Minibinder variants against a SnoaL-like domain-containing protein

The site on this SnoaL-like domain-containing protein from Actinomycetes mixes aliphatic side chains with polar and charged groups, spread over helices, strands and loops. A binder has to cover the greasy parts while compensating any polar group it takes away from water. The candidate is a helical minibinder of 94 residues. All structures and changes in binding here come from computation, with none measured by experiment.

Target sequence: MIQQTERRYGLDSTDRLTEATAPGPEGARAALESFYYALNSRDGAVLSQVWADNPLVQLNNPVGGILHGRQAVDELYARIFRGALRVRVTFSEVVEYLGERHAVFAGRELGSYGDGVPLAIRTTRYLRYDQGRWSQFHHHGSIDDPAALLAYQRAVSG

Starting binder sequence: DNKEVYDAGKEFSRALRRALASDGEDEDAVDALEDAYEDVRDALDEKLEEDDDYNLREMRRAAEDAYDAFLRNGGKKTAEAEVALDTFRMYIIF

Every mutation is in the binder, and each round is compared with the baseline, the best design up to that point.

1. M90Q puts an amide in place of a thioether in helix 4. The starting design has no reliable placement on the target, so Met90 has no assignable partners. In the M90Q variant, predicted binding is weaker than in the baseline. The variant cannot be placed either, leaving the loss unexplained.

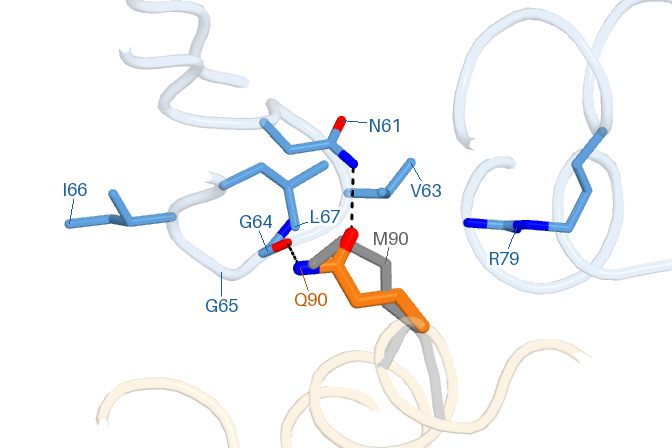
M90Q, with the old side chain in gray, the new one in orange, and target residues including Val63, Gly64 and Arg79 in blue. In every panel, a dashed line is a polar contact in that particular model; the discussion ignores those that don't recur across predictions.

2. Y54E+Y91H replaces tyrosines in helices 3 and 4, neither with known contacts. Predicted affinity for the target: worsened. The binding geometry stays uncertain, and the effects of the two mutations cannot be separated.

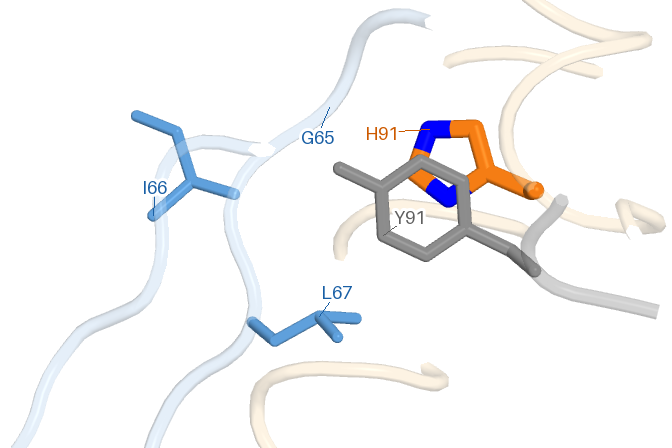
Y91H with target residues Gly65, Ile66 and Leu67.

3. E58S+V83L removes a charge from helix 3 and enlarges an aliphatic side chain in helix 4, again with no established contacts at either position. With the pair installed, the design is expected to be an inferior binder. No trustworthy complex emerges to suggest why.

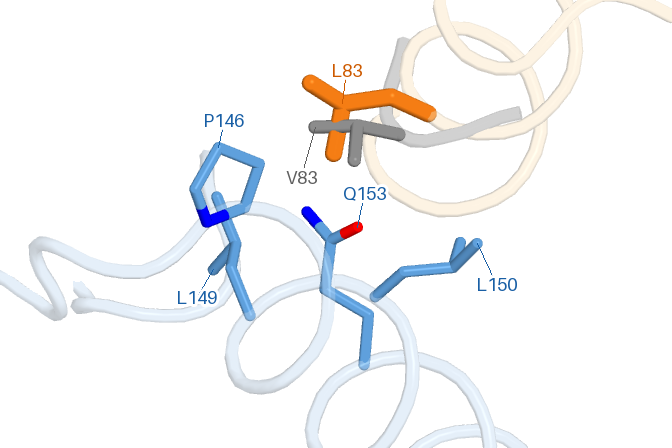
V83L with target residues Pro146, Leu149, Leu150 and Gln153.

4. M90L swaps Met90, its partners still unknown, for a branched hydrophobe. In this variant, modelled binding is weaker than in the baseline, and the docking remains unsettled. Since glutamine and leucine both lose, methionine's combination of flexibility and nonpolar character may matter.

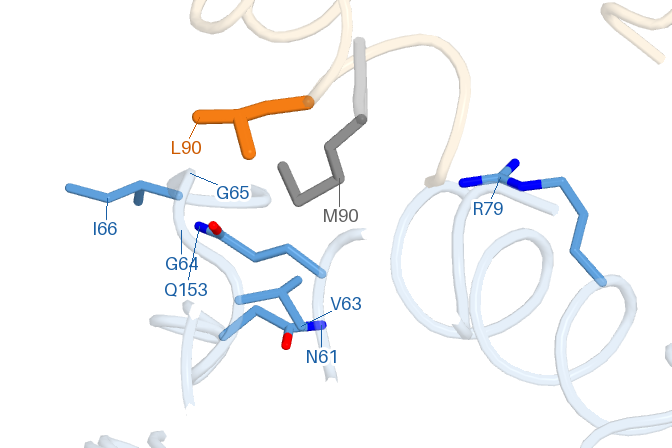
M90L with target residues including Val63, Gly64, Arg79 and Gln153.

5. T87N trades the hydroxyl and methyl of Thr87, a helix 4 residue with no defined contacts, for an amide. Computed affinity: worsened. There is no dependable structure from which to read a cause.

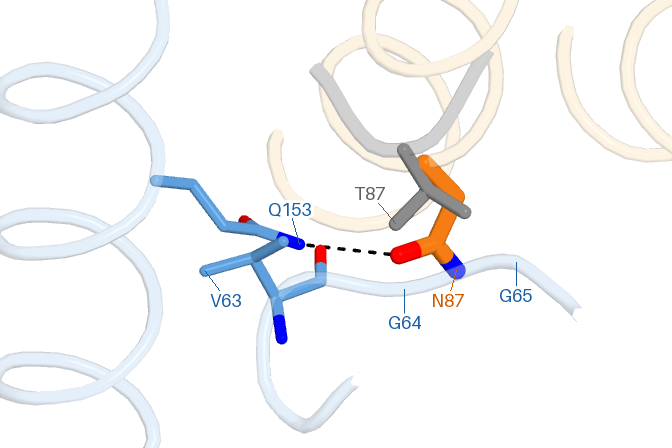
T87N with target residues Val63, Gly64, Gly65 and Gln153.

6. E82D shortens Glu82 in helix 4, whose partners are likewise unresolved. With E82D installed, the design is predicted to be a poorer binder. Its position on the target stays unclear, but the charge is unchanged, so reach or aspartate's lower helix propensity may be responsible.

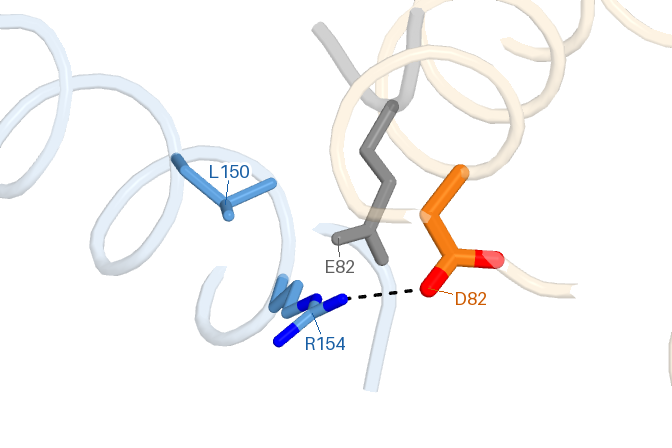
E82D with target residues Leu150 and Arg154.

7. Y54L makes position 54 in helix 3 aliphatic. The baseline is still the starting design, where Tyr54 has no assignable contacts. In the Y54L variant, predicted binding is far stronger. The complex now takes a definite form, with Leu54 resting against target His68. A compact hydrophobe plausibly fits here better than a bulky ring or the charged glutamate of round 2. Y54L is carried forward.

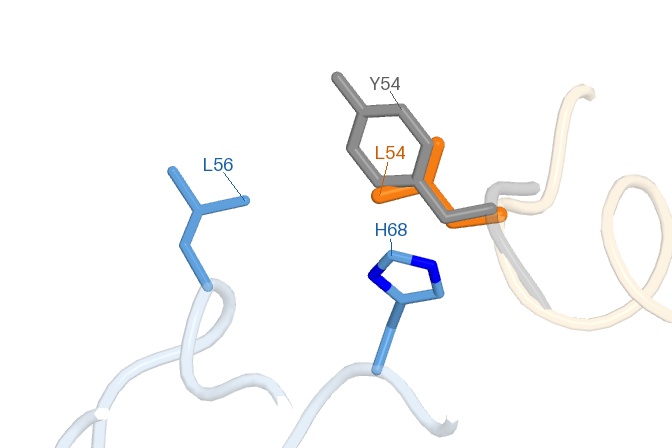
Y54L with target residues Leu56 and His68.

8. L54F puts a phenyl ring where Leu54 meets target His68. Modelled affinity: greatly worsened. The binder once more lacks a reliable placement. Phenylalanine has no hydroxyl, which suggests that the ring itself is the difficulty with tyrosine. Leu54 stays.

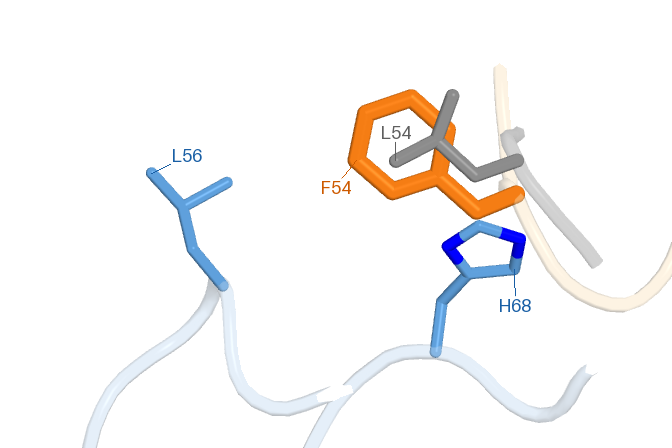
L54F with target residues Leu56 and His68.

9. D86N neutralizes Asp86 in helix 4, which lies against target Leu150 and Gln153 and forms a salt bridge with Arg154. With D86N installed, the design is expected to be a superior binder. Asn86 keeps only the Gln153 contact, so the contacts alone do not explain the gain. An amide may cost less to partly bury than a carboxylate, outweighing the lost ion pair. D86N joins the baseline.

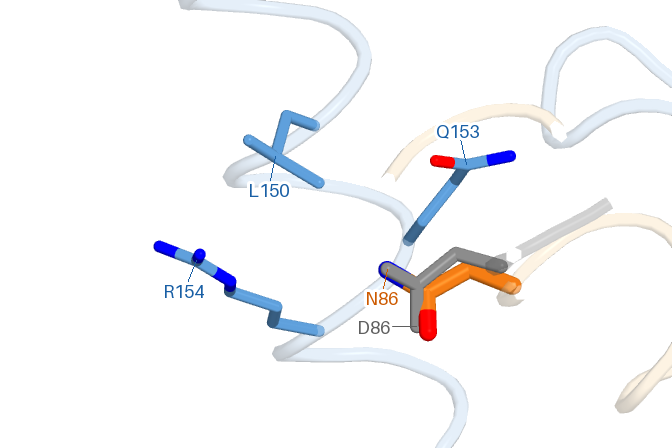
D86N with target residues Leu150, Gln153 and Arg154.

10. V83N+I93A changes two hydrophobes in helix 4. Val83 sits against target Leu149 and Leu150, its backbone hydrogen-bonded to Gln153, while Ile93 leans on target Arg79. In this variant, computed binding is weaker than in the baseline. Asn83 only grazes its three neighbours, and Ala93 still meets Arg79. Binder Met90 gains contact with target Asn61, Gly64 and Gly65, but binder Phe94 leaves target Leu76. Poorer coverage of the leucines is a plausible cause, though neither mutation is isolated.

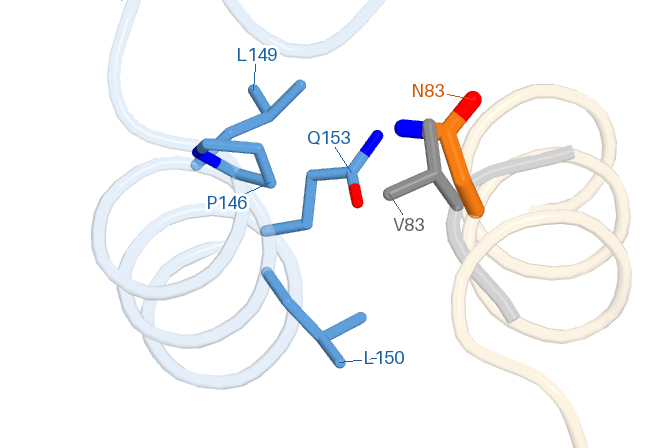
V83N with target residues Pro146, Leu149, Leu150 and Gln153.

11. N86S shrinks Asn86, which touches target Gln153. Predicted affinity: worsened. Ser86 keeps that contact, while binder Phe94 again loses target Leu76. Removing the charge is apparently not the whole story at position 86, and asparagine's size may help seat the helix.

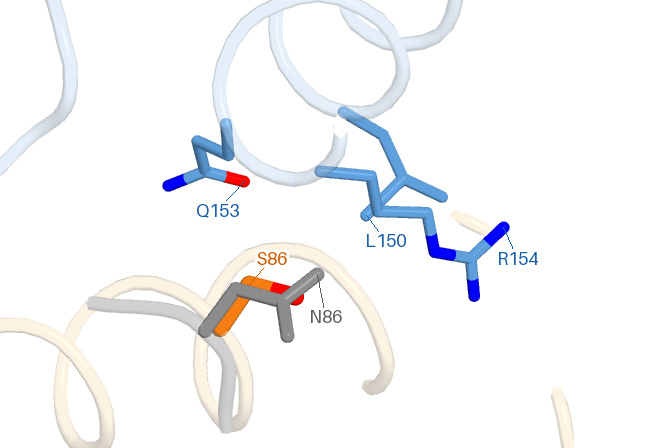
N86S with target residues Leu150, Gln153 and Arg154.

12. N55S shortens Asn55 in helix 3, which presses on target His68 and hydrogen-bonds to its backbone. With N55S installed, the design is predicted to be a far inferior binder. Ser55 scarcely reaches His68, and binder Glu58 also loses its hydrogen bond and packing with that histidine. The amide probably anchors this part of helix 3 to the target strand.

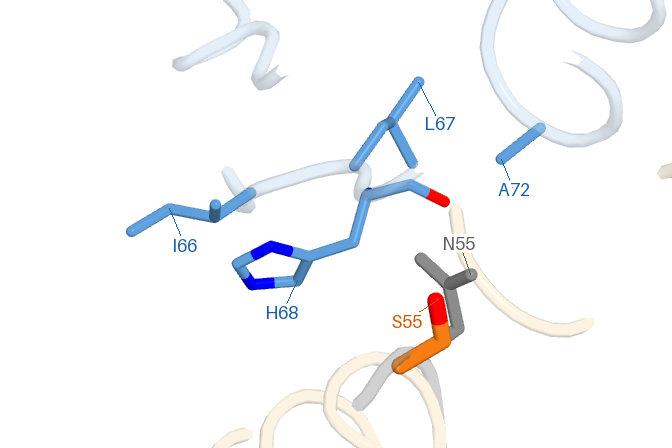
N55S with target residues Ile66, Leu67, His68 and Ala72.

13. L54Y replaces the leucine on target His68 with tyrosine, now with Asn86 present. In the L54Y variant, modelled binding is weaker than in the baseline. Tyr54 touches target Leu56 as well as His68, but binder Glu58 loses its hold on His68. The ring seems to gain its extra contact at the expense of a more valuable one nearby.

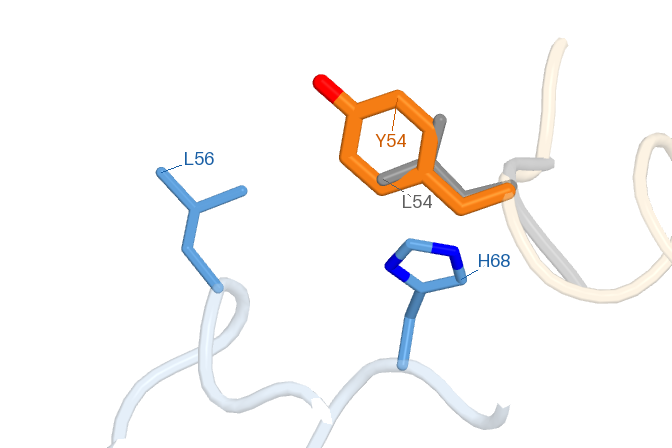
L54Y with target residues Leu56 and His68.

14. L16F+A79L enlarges two side chains. Leu16 in helix 1 has no persistent target contact, and Ala79 in helix 4 just brushes target Leu150. Computed affinity: improved. Leu79 settles against target Ala147, binder Arg89 gains a hydrogen bond to target Ser157, and Phe16 makes no lasting contact with the target. Added nonpolar coverage by Leu79 is a reasonable explanation, but Phe16 could act through the binder's fold, so the credit stays with the pair. Both are carried forward.

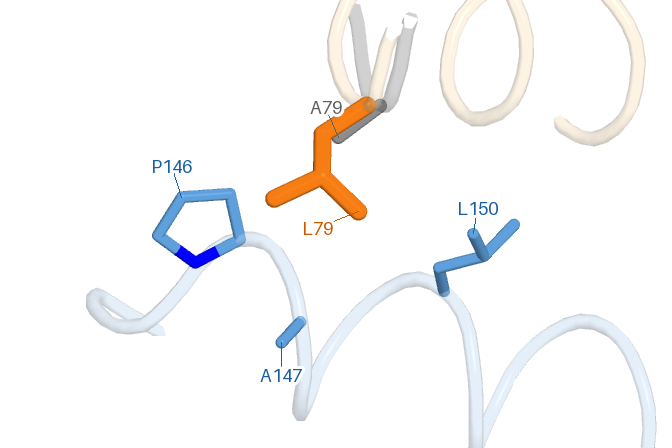
A79L with target residues Pro146, Ala147 and Leu150.

15. L54Y+N86D changes Leu54, on target His68, and Asn86, which in this baseline touches target Leu150 and Gln153. With both installed, the design is expected to be a much poorer binder. Both positions keep their partners, Asp86 adds a salt bridge to target Arg154, and binder Leu79 reaches target Pro146. However, binder Glu58 again parts from His68. Rounds 9 and 13 suggest that both mutations contribute to the loss.

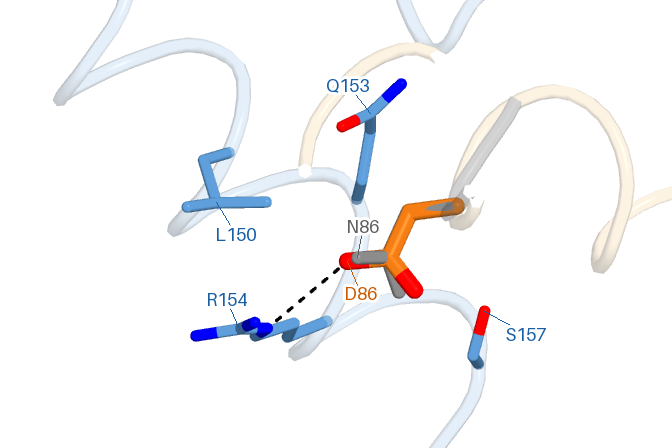
N86D with target residues Leu150, Gln153, Arg154 and Ser157.

16. V83Y places a phenol ring where Val83 meets target Leu149 and Leu150 and bonds through its backbone to Gln153. In the V83Y variant, predicted binding is far weaker than in the baseline. Tyr83 keeps the hydrogen bond and lies against Leu149 and Gln153, but gives up Leu150. Binder Met90 gains target Val156, while binder Arg89 and Phe94 lose target Ser157 and Leu76, respectively. The ring is probably too large and shifts helix 4.

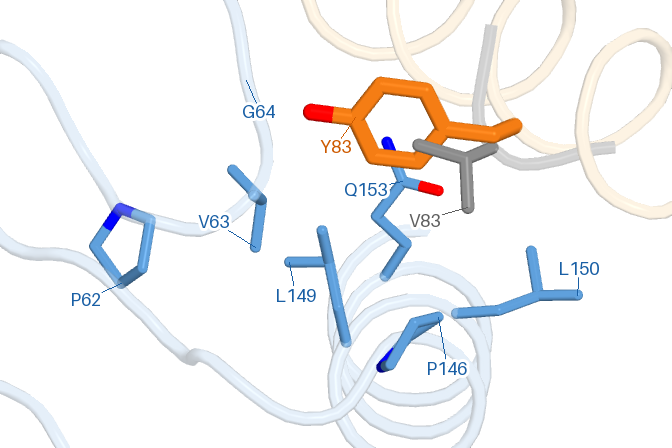
V83Y with target residues including Val63, Leu149, Leu150 and Gln153.

The best design overall is the round 14 variant, L16F+Y54L+A79L+D86N. It is predicted to bind far better than the start, with a confidently modelled interface.

Final binder sequence: DNKEVYDAGKEFSRAFRRALASDGEDEDAVDALEDAYEDVRDALDEKLEEDDDLNLREMRRAAEDAYDAFLRNGGKKTLEAEVALNTFRMYIIF

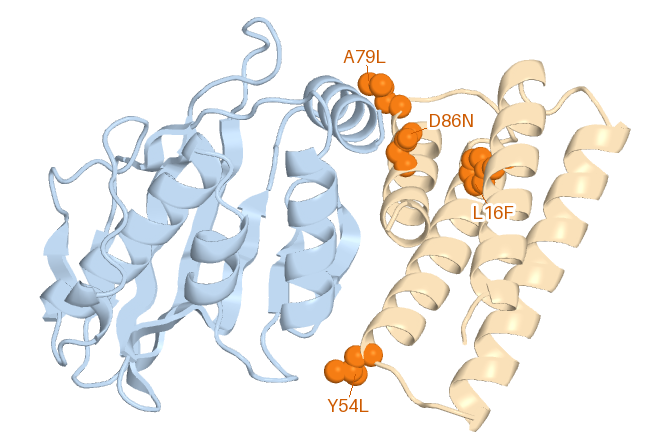
The whole final complex, with the target in pale blue, the binder in pale orange, and side chains that differ from the start as orange spheres.

The predictions favor a binder that holds target His68 with three helix 3 residues: a compact aliphatic leucine at 54, an asparagine at 55 that reaches the backbone, and a hydrogen-bonding glutamate at 58.

Along helix 4, they favor a small hydrophobe at 83 against target Leu149 and Leu150, and a neutral amide at 86. Glutamate is preferred at 82, where it pairs with target Arg154, threonine at 87, where it bonds to Gln153, and methionine at 90, over Val63. Leucine at 79 covers target Ala147, although it is tested only alongside binder Phe16. Binder Arg89, Tyr91, Ile93 and Phe94 complete the modelled interface, but none is varied alone.

The predictions disfavor aromatic rings at 54 or 83, serine at 55 or 86, and aspartate at 82 or 86. An extra contact, even a salt bridge, need not improve predicted binding, especially when the hydrogen bonds to target His68 are disturbed.